# Mutations in a helical minibinder against a Microvirga anti-sigma factor antagonist

Target sequence: MKIALEALDGDAAVLRLDGRLDAAAAPKVQKSLEEALAQGRAHIAVDLDQVSFIDSTGLGTLVSGLKASRRAEGNLRLVAPGAQVRKLLRLTTLDRVFTVSETLEGA

Starting binder sequence: SAFEDMSAVIGAMIRLAEARDTFNLSEETKDALDTLAQRGLRIFQAPLLTDDEELGGVMAEAREFLAEAEALLAKAEAEDND

The site on the target, an anti-sigma factor antagonist from Microvirga, was mostly helical. In helix 1 of the 82-residue binder, Phe3 lay against target Thr57, Gly60 and Thr61, Met6 against Val63, and Ile10 against Ser56 and Leu59. Further along, binder Met13 met target Thr92, Ile14 met Leu88 and Thr92, and Ala17 met Leu91. In helix 2, binder Leu41 contacted target Thr93, Phe44 contacted Val63 and Leu94, and Gln45 contacted Val97.

Each mutant was made from the running best, initially the starting design, and compared with it. All structures and changes in binding were computed, and none was checked by experiment.

## Ile10→Arg and Leu49→Phe

The mutant combining Ile10→Arg and Leu49→Phe was less likely to bind, by the model. Binder Ile10 had rested on target Ser56 and Leu59, whereas Leu49, in helix 2, had no stable partner. The mutant could not be placed reliably. Burying a charge beside target Leu59 may have been costly, but the mutations were not separated.

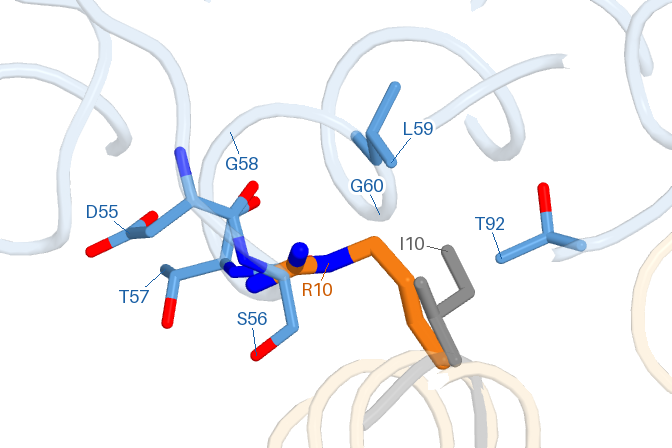
Ile10→Arg, overlaid on the earlier pose, with the old side chain gray, the new one orange and target residues, including Ser56 and Leu59, blue. These views use one predicted model apiece and draw its polar contacts as dashes; a bond that most other predictions lack is treated as absent in the text.

## Ile14→Gly and Phe44→Trp

Ile14→Gly with Phe44→Trp gave a predicted loss. The original residues had covered target Leu88 and Thr92, and Val63 and Leu94, respectively, and no dependable complex emerged without them. Glycine removes a side chain and destabilizes helices, while tryptophan needs more room than phenylalanine, so either could have been responsible.

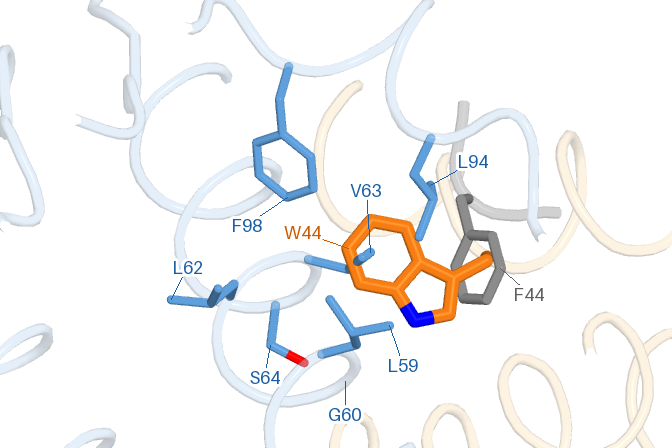
Phe44→Trp, overlaid on the earlier pose, near target Leu59, Val63 and Leu94.

## Gly11→Tyr and Leu49→Tyr

By the score, Gly11→Tyr with Leu49→Tyr was inferior. Binder Gly11, in helix 1, had only grazed target Ser56, and Leu49 had made no lasting contact. The mutant's position was uncertain, leaving no evidence that either ring found a partner.

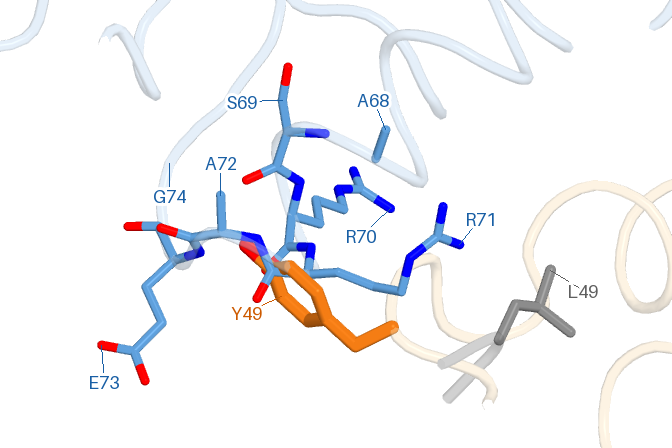
Leu49→Tyr, overlaid on the earlier pose, near target Arg70 and Arg71.

## Ile10→Phe and Met13→Arg

A predicted loss followed Ile10→Phe and Met13→Arg. These helix 1 neighbors had supplied nonpolar contacts with target Ser56, Leu59 and Thr92, and the mutant had no well-defined binding mode. A rigid ring at position 10, a charge at position 13, or both may have spoiled the fit.

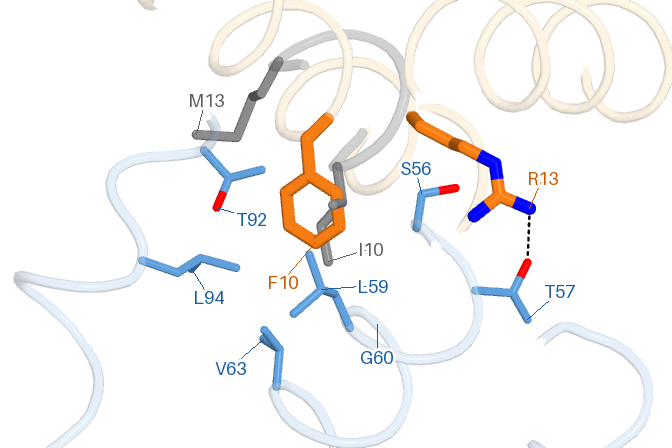
Ile10→Phe and Met13→Arg with target Ser56, Leu59, Thr92 and Leu94.

## Ala46→Met

Ala46→Met left predicted binding essentially unchanged and was not carried forward. Neither side chain at this helix 2 position engaged the target consistently, which probably explains why the extra nonpolar surface made no difference.

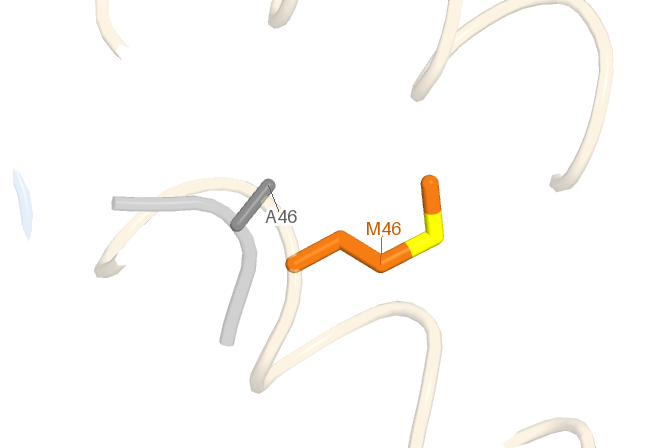
Ala46→Met, with no target residue close enough to be drawn.

## Phe3→Trp

Phe3→Trp made the design less likely to bind, by the model. Binder Phe3 had lain across target Thr57, Gly60 and Thr61, where glycine lets a ring approach the helix backbone closely. The tryptophan mutant could not be docked with confidence, suggesting that this surface suited the smaller ring better.

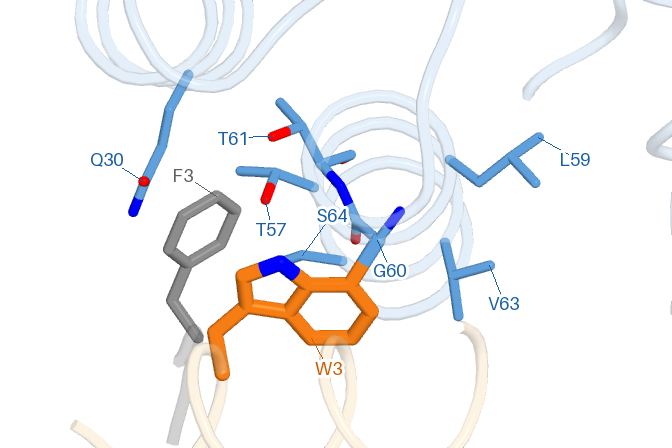
Phe3→Trp with target Gln30, Thr57, Gly60 and Thr61.

## Ser7→Asn and Leu49→Tyr

Together, Ser7→Asn and Leu49→Tyr were inferior by the score. Binder Ser7, in helix 1, had lightly touched target Ser56, Thr57 and Gly60, while Leu49 lacked a regular partner. The mutant's contacts could not be assigned. Asparagine may have been too large for so close an approach, although an effect of Tyr49 could not be excluded.

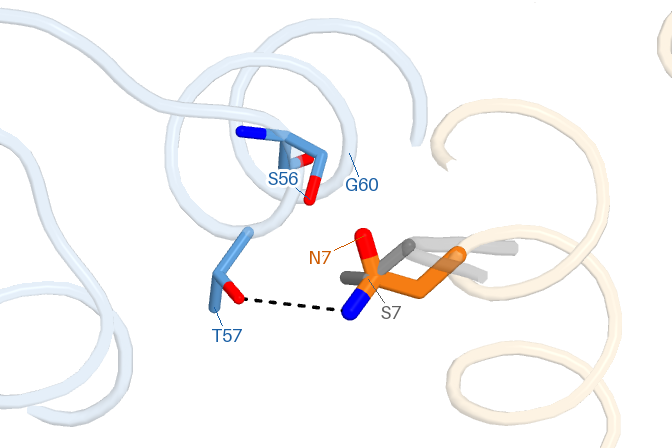
Ser7→Asn with target Ser56, Thr57 and Gly60.

## Gly11→Tyr

On its own, Gly11→Tyr produced a predicted loss. Glycine's marginal contact with target Ser56 gave way to an unreliable complex, perhaps because the ring held helix 1 away from the target. This mutation could therefore have accounted for the earlier loss alongside Leu49→Tyr.

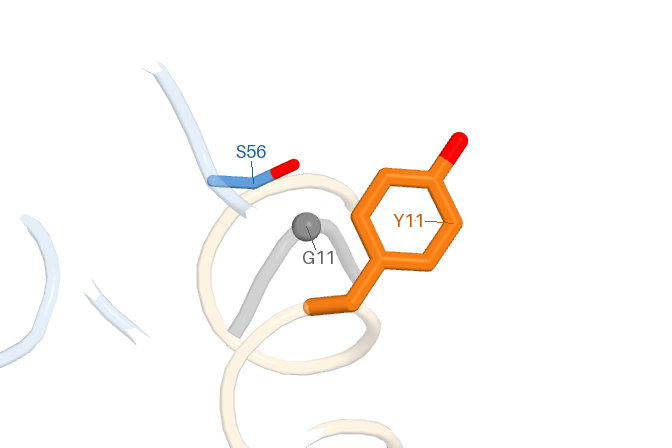
Gly11→Tyr beside target Ser56.

## Ile10→Met

The Ile10→Met mutant was less likely to bind, by the model. Isoleucine had fitted against target Ser56 and Leu59, but methionine yielded no trustworthy arrangement. Both are hydrophobic, so shape probably mattered: methionine is longer, unbranched and more flexible.

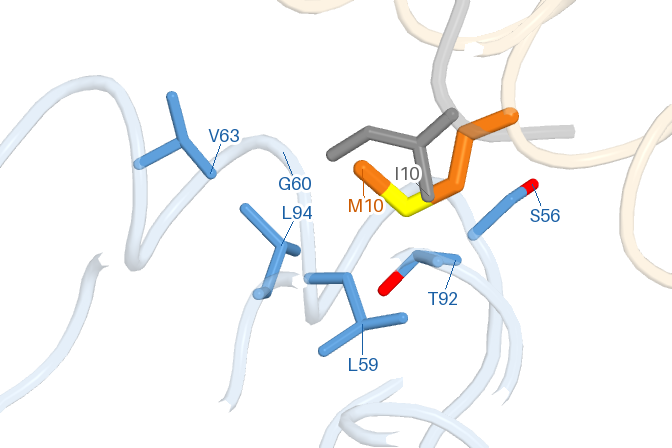
Ile10→Met with target Ser56, Leu59, Thr92 and Leu94.

## Ala17→Glu

Ala17→Glu was inferior by the score. The binder's alanine had set its methyl group against target Leu91, and with glutamate the binding geometry became uncertain. A larger, charged group plausibly paid for shedding water beside leucine without gaining a polar partner.

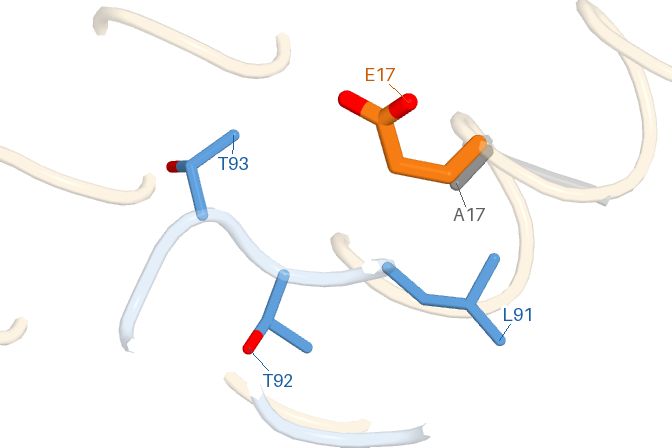
Ala17→Glu, overlaid on the earlier pose, near target Leu91, Thr92 and Thr93.

## Asp21→Glu

Asp21→Glu gave a predicted gain, and this mutant became the running best. Before and after, this helix 1 residue only brushed target Leu91. Glutamate carries the same charge one methylene group further out, but the contacts did not explain the improvement.

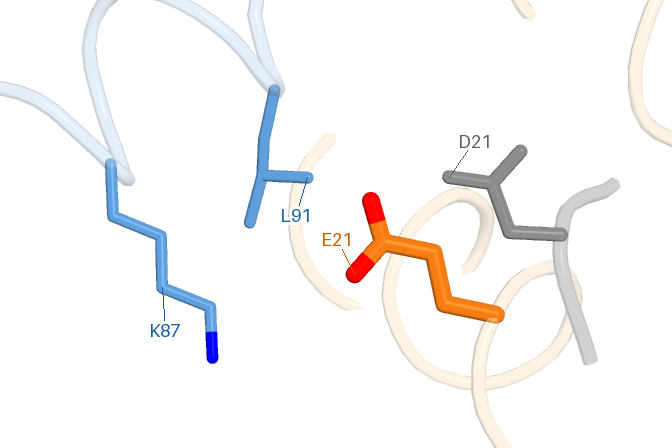
Asp21→Glu with target Lys87 and Leu91.

## Met6→Tyr and Ala17→Ile

Adding Met6→Tyr and Ala17→Ile to the Glu21 design brought a predicted loss. Binder Met6 had leaned on target Val63 and Ala17 on Leu91, while the mutant had no settled placement. Both replacements added bulk to the contact face of helix 1, so crowding at either was possible.

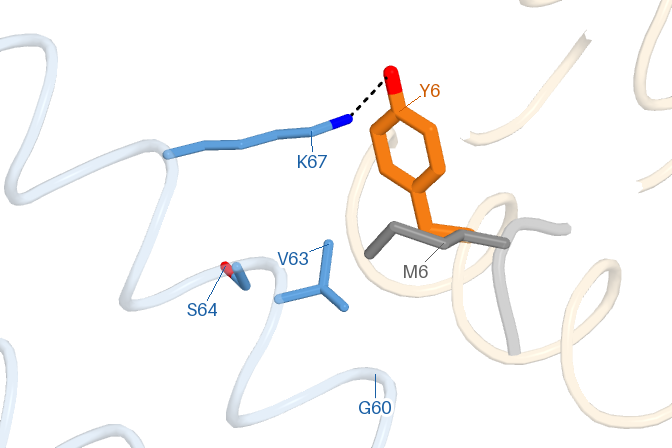
Met6→Tyr with target Gly60, Val63, Ser64 and Lys67.

## Ile10→Leu and Leu41→Ala

With Ile10→Leu and Leu41→Ala, the design was far more likely to bind, by the model, and both mutations joined Glu21 in the running best. Where binder Ile10 had met target Ser56 and Leu59, Leu10 reached Leu59, Thr92 and Leu94. Binder Ala41 kept only a trace of leucine's contact with target Thr93. Elsewhere, binder Gln45 gained a hydrogen bond to Thr93, and binder Pro47 lost its packing against target Lys67.

Leucine branches one carbon further from the backbone than isoleucine, which may have matched this largely nonpolar patch better. The smaller Ala41 may also have made room near the target's Thr93 loop. Neither mutation was tested alone, so the credit belonged to the pair.

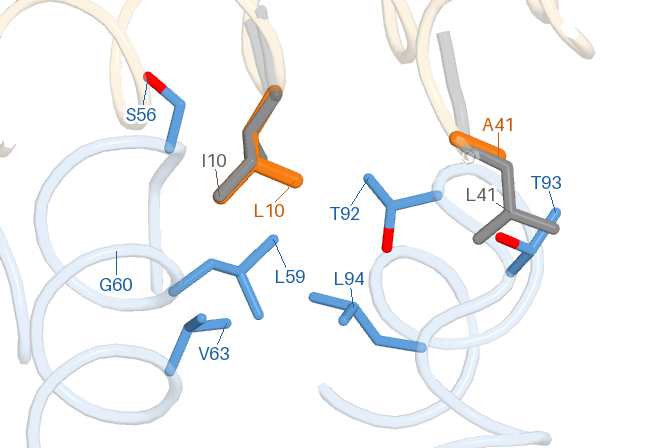
Ile10→Leu and Leu41→Ala with target Leu59, Thr92, Thr93 and Leu94.

## Met13→Arg and Glu53→Val

Met13→Arg with Glu53→Val caused a large predicted loss. Binder Arg13 retained methionine's contact with target Thr92 and added a hydrogen bond to its backbone, while loop position 53 had no persistent target contact in either form. Binder Phe44 also gained packing against target Val63, and Pro47 a backbone hydrogen bond to Lys67.

These added contacts did not account for the result. Partial burial of arginine would fit both losses involving Arg13, but each mutant carried a second mutation.

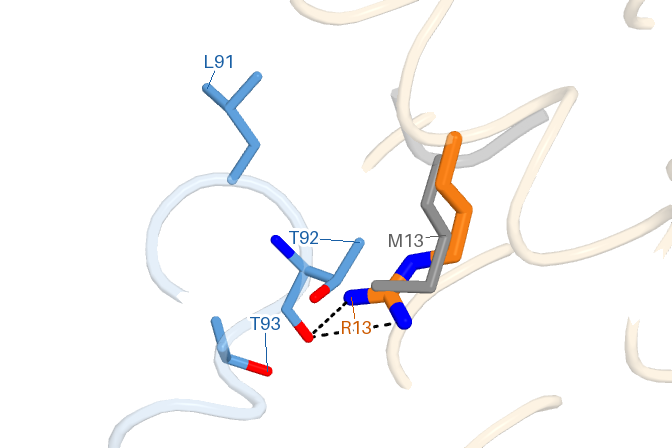
Met13→Arg with target Leu91, Thr92 and Thr93.

## Glu21→Tyr

By the score, Glu21→Tyr was far inferior. In the running best, binder Glu21 by now formed a salt bridge with target Arg90. Neutral tyrosine cannot replace that pairing, and the mutant could not be positioned with any certainty. Taken with glutamate's advantage over aspartate, this suggested that both negative charge and reach mattered here.

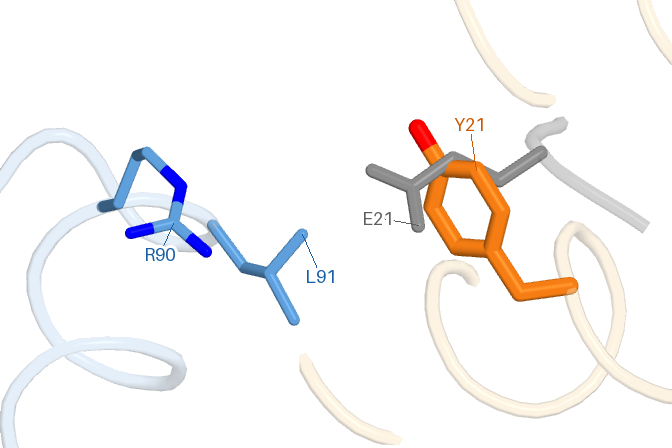
Glu21→Tyr with target Arg90 and Leu91.

## Pro47→Tyr

Pro47→Tyr produced a large predicted gain and was carried forward. Proline, in helix 2, had scarcely reached target Lys67, whereas tyrosine lay against Val63 and Lys67 and made a backbone hydrogen bond to Lys67. In the adjoining binder loop, Thr50 gained a backbone hydrogen bond to target Arg71, and Asp52 a salt bridge with Lys67.

In exchange, binder Met6 lost contact with target Gly60 and Val63, and Gln45 lost its hydrogen bond to Thr93. The ring probably helped by covering the valine and the lysine's hydrocarbon stem, and removing proline may have freed the backbone to bring the loop closer.

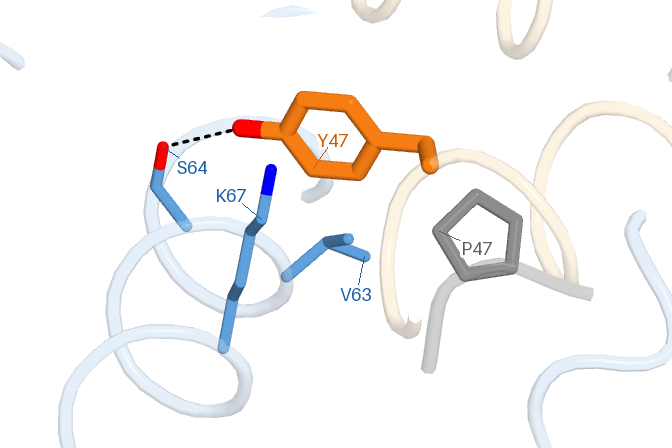
Pro47→Tyr with target Val63, Ser64 and Lys67.

## Asp51→Pro

Asp51→Pro was about level with the running best by the score and was not kept. In the binder loop, Asp51 had both rested against target Arg71 and formed a salt bridge with it, and proline preserved only the packing. The bridge may have contributed little, as is common near solvent, or a stiffer loop may have offset its loss.

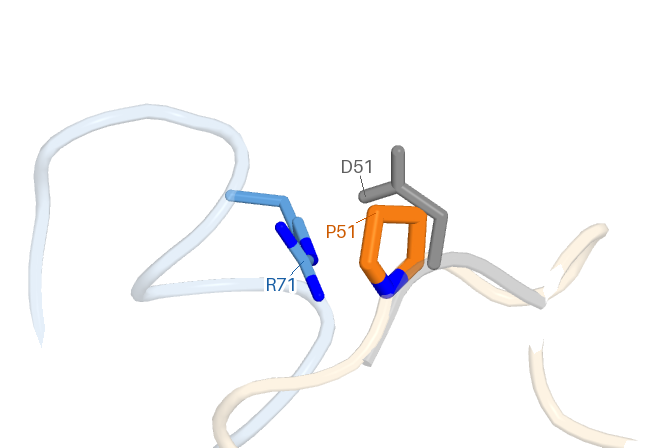
Asp51→Pro beside target Arg71.

## The overall best design

The best design carried Ile10→Leu, Asp21→Glu, Leu41→Ala and Pro47→Tyr. It was far more likely to bind than the start, by the model, and its interface was predicted with confidence.

Final binder sequence: SAFEDMSAVLGAMIRLAEARETFNLSEETKDALDTLAQRGARIFQAYLLTDDEELGGVMAEAREFLAEAEALLAKAEAEDND

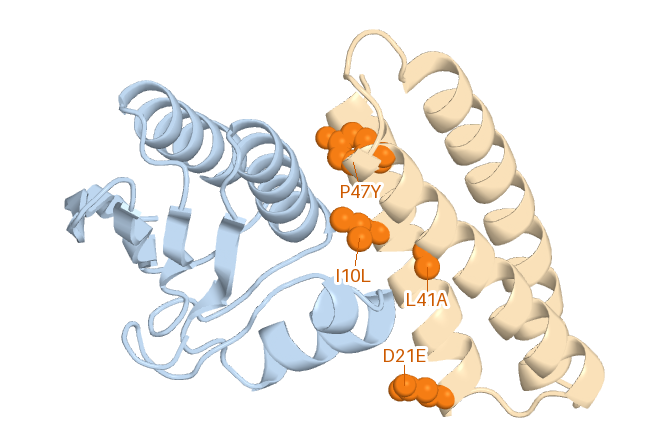
The whole final complex, with the target pale blue, the binder pale orange and the side chains that differ from the start as orange spheres.

## What the predictions favored at this target

The predictions favored a closely fitted, mostly nonpolar face on helix 1. Binder Phe3 covered target Gln30, Thr57, Gly60 and Thr61, while Leu10 spanned Leu59, Thr92 and Leu94. Binder Met13, Ile14 and Ala17 covered the target's Leu88, Leu91 and Thr92 patch. Small residues appeared to suit binder positions 7, 11 and 17, with Ser7 making a backbone hydrogen bond to target Ser56. Glutamate was preferred at position 21, although its salt bridge was not among the final design's main contacts.

On helix 2, the favored arrangement put aromatic Phe44 and Tyr47 against target Val63, with Tyr47 also on Lys67 and Leu48 on Leu66 and Lys67. Binder Ala41 was favored in combination with Leu10. The polar and acidic loop residues Thr50, Asp51 and Asp52 complemented target Lys67 and Arg71, though the charge at position 51 seemed dispensable.

Single mutations argued against tryptophan at binder position 3, methionine at 10, tyrosine at 11 or 21, and glutamate at 17. Less directly, double mutants argued against arginine at 10 or 13, glycine at 14, and extra bulk at 6, 7, 10, 17 or 44. Added size brought a predicted gain where a residue had only just reached the target, at positions 21 and 47, but not where side chains were already well seated.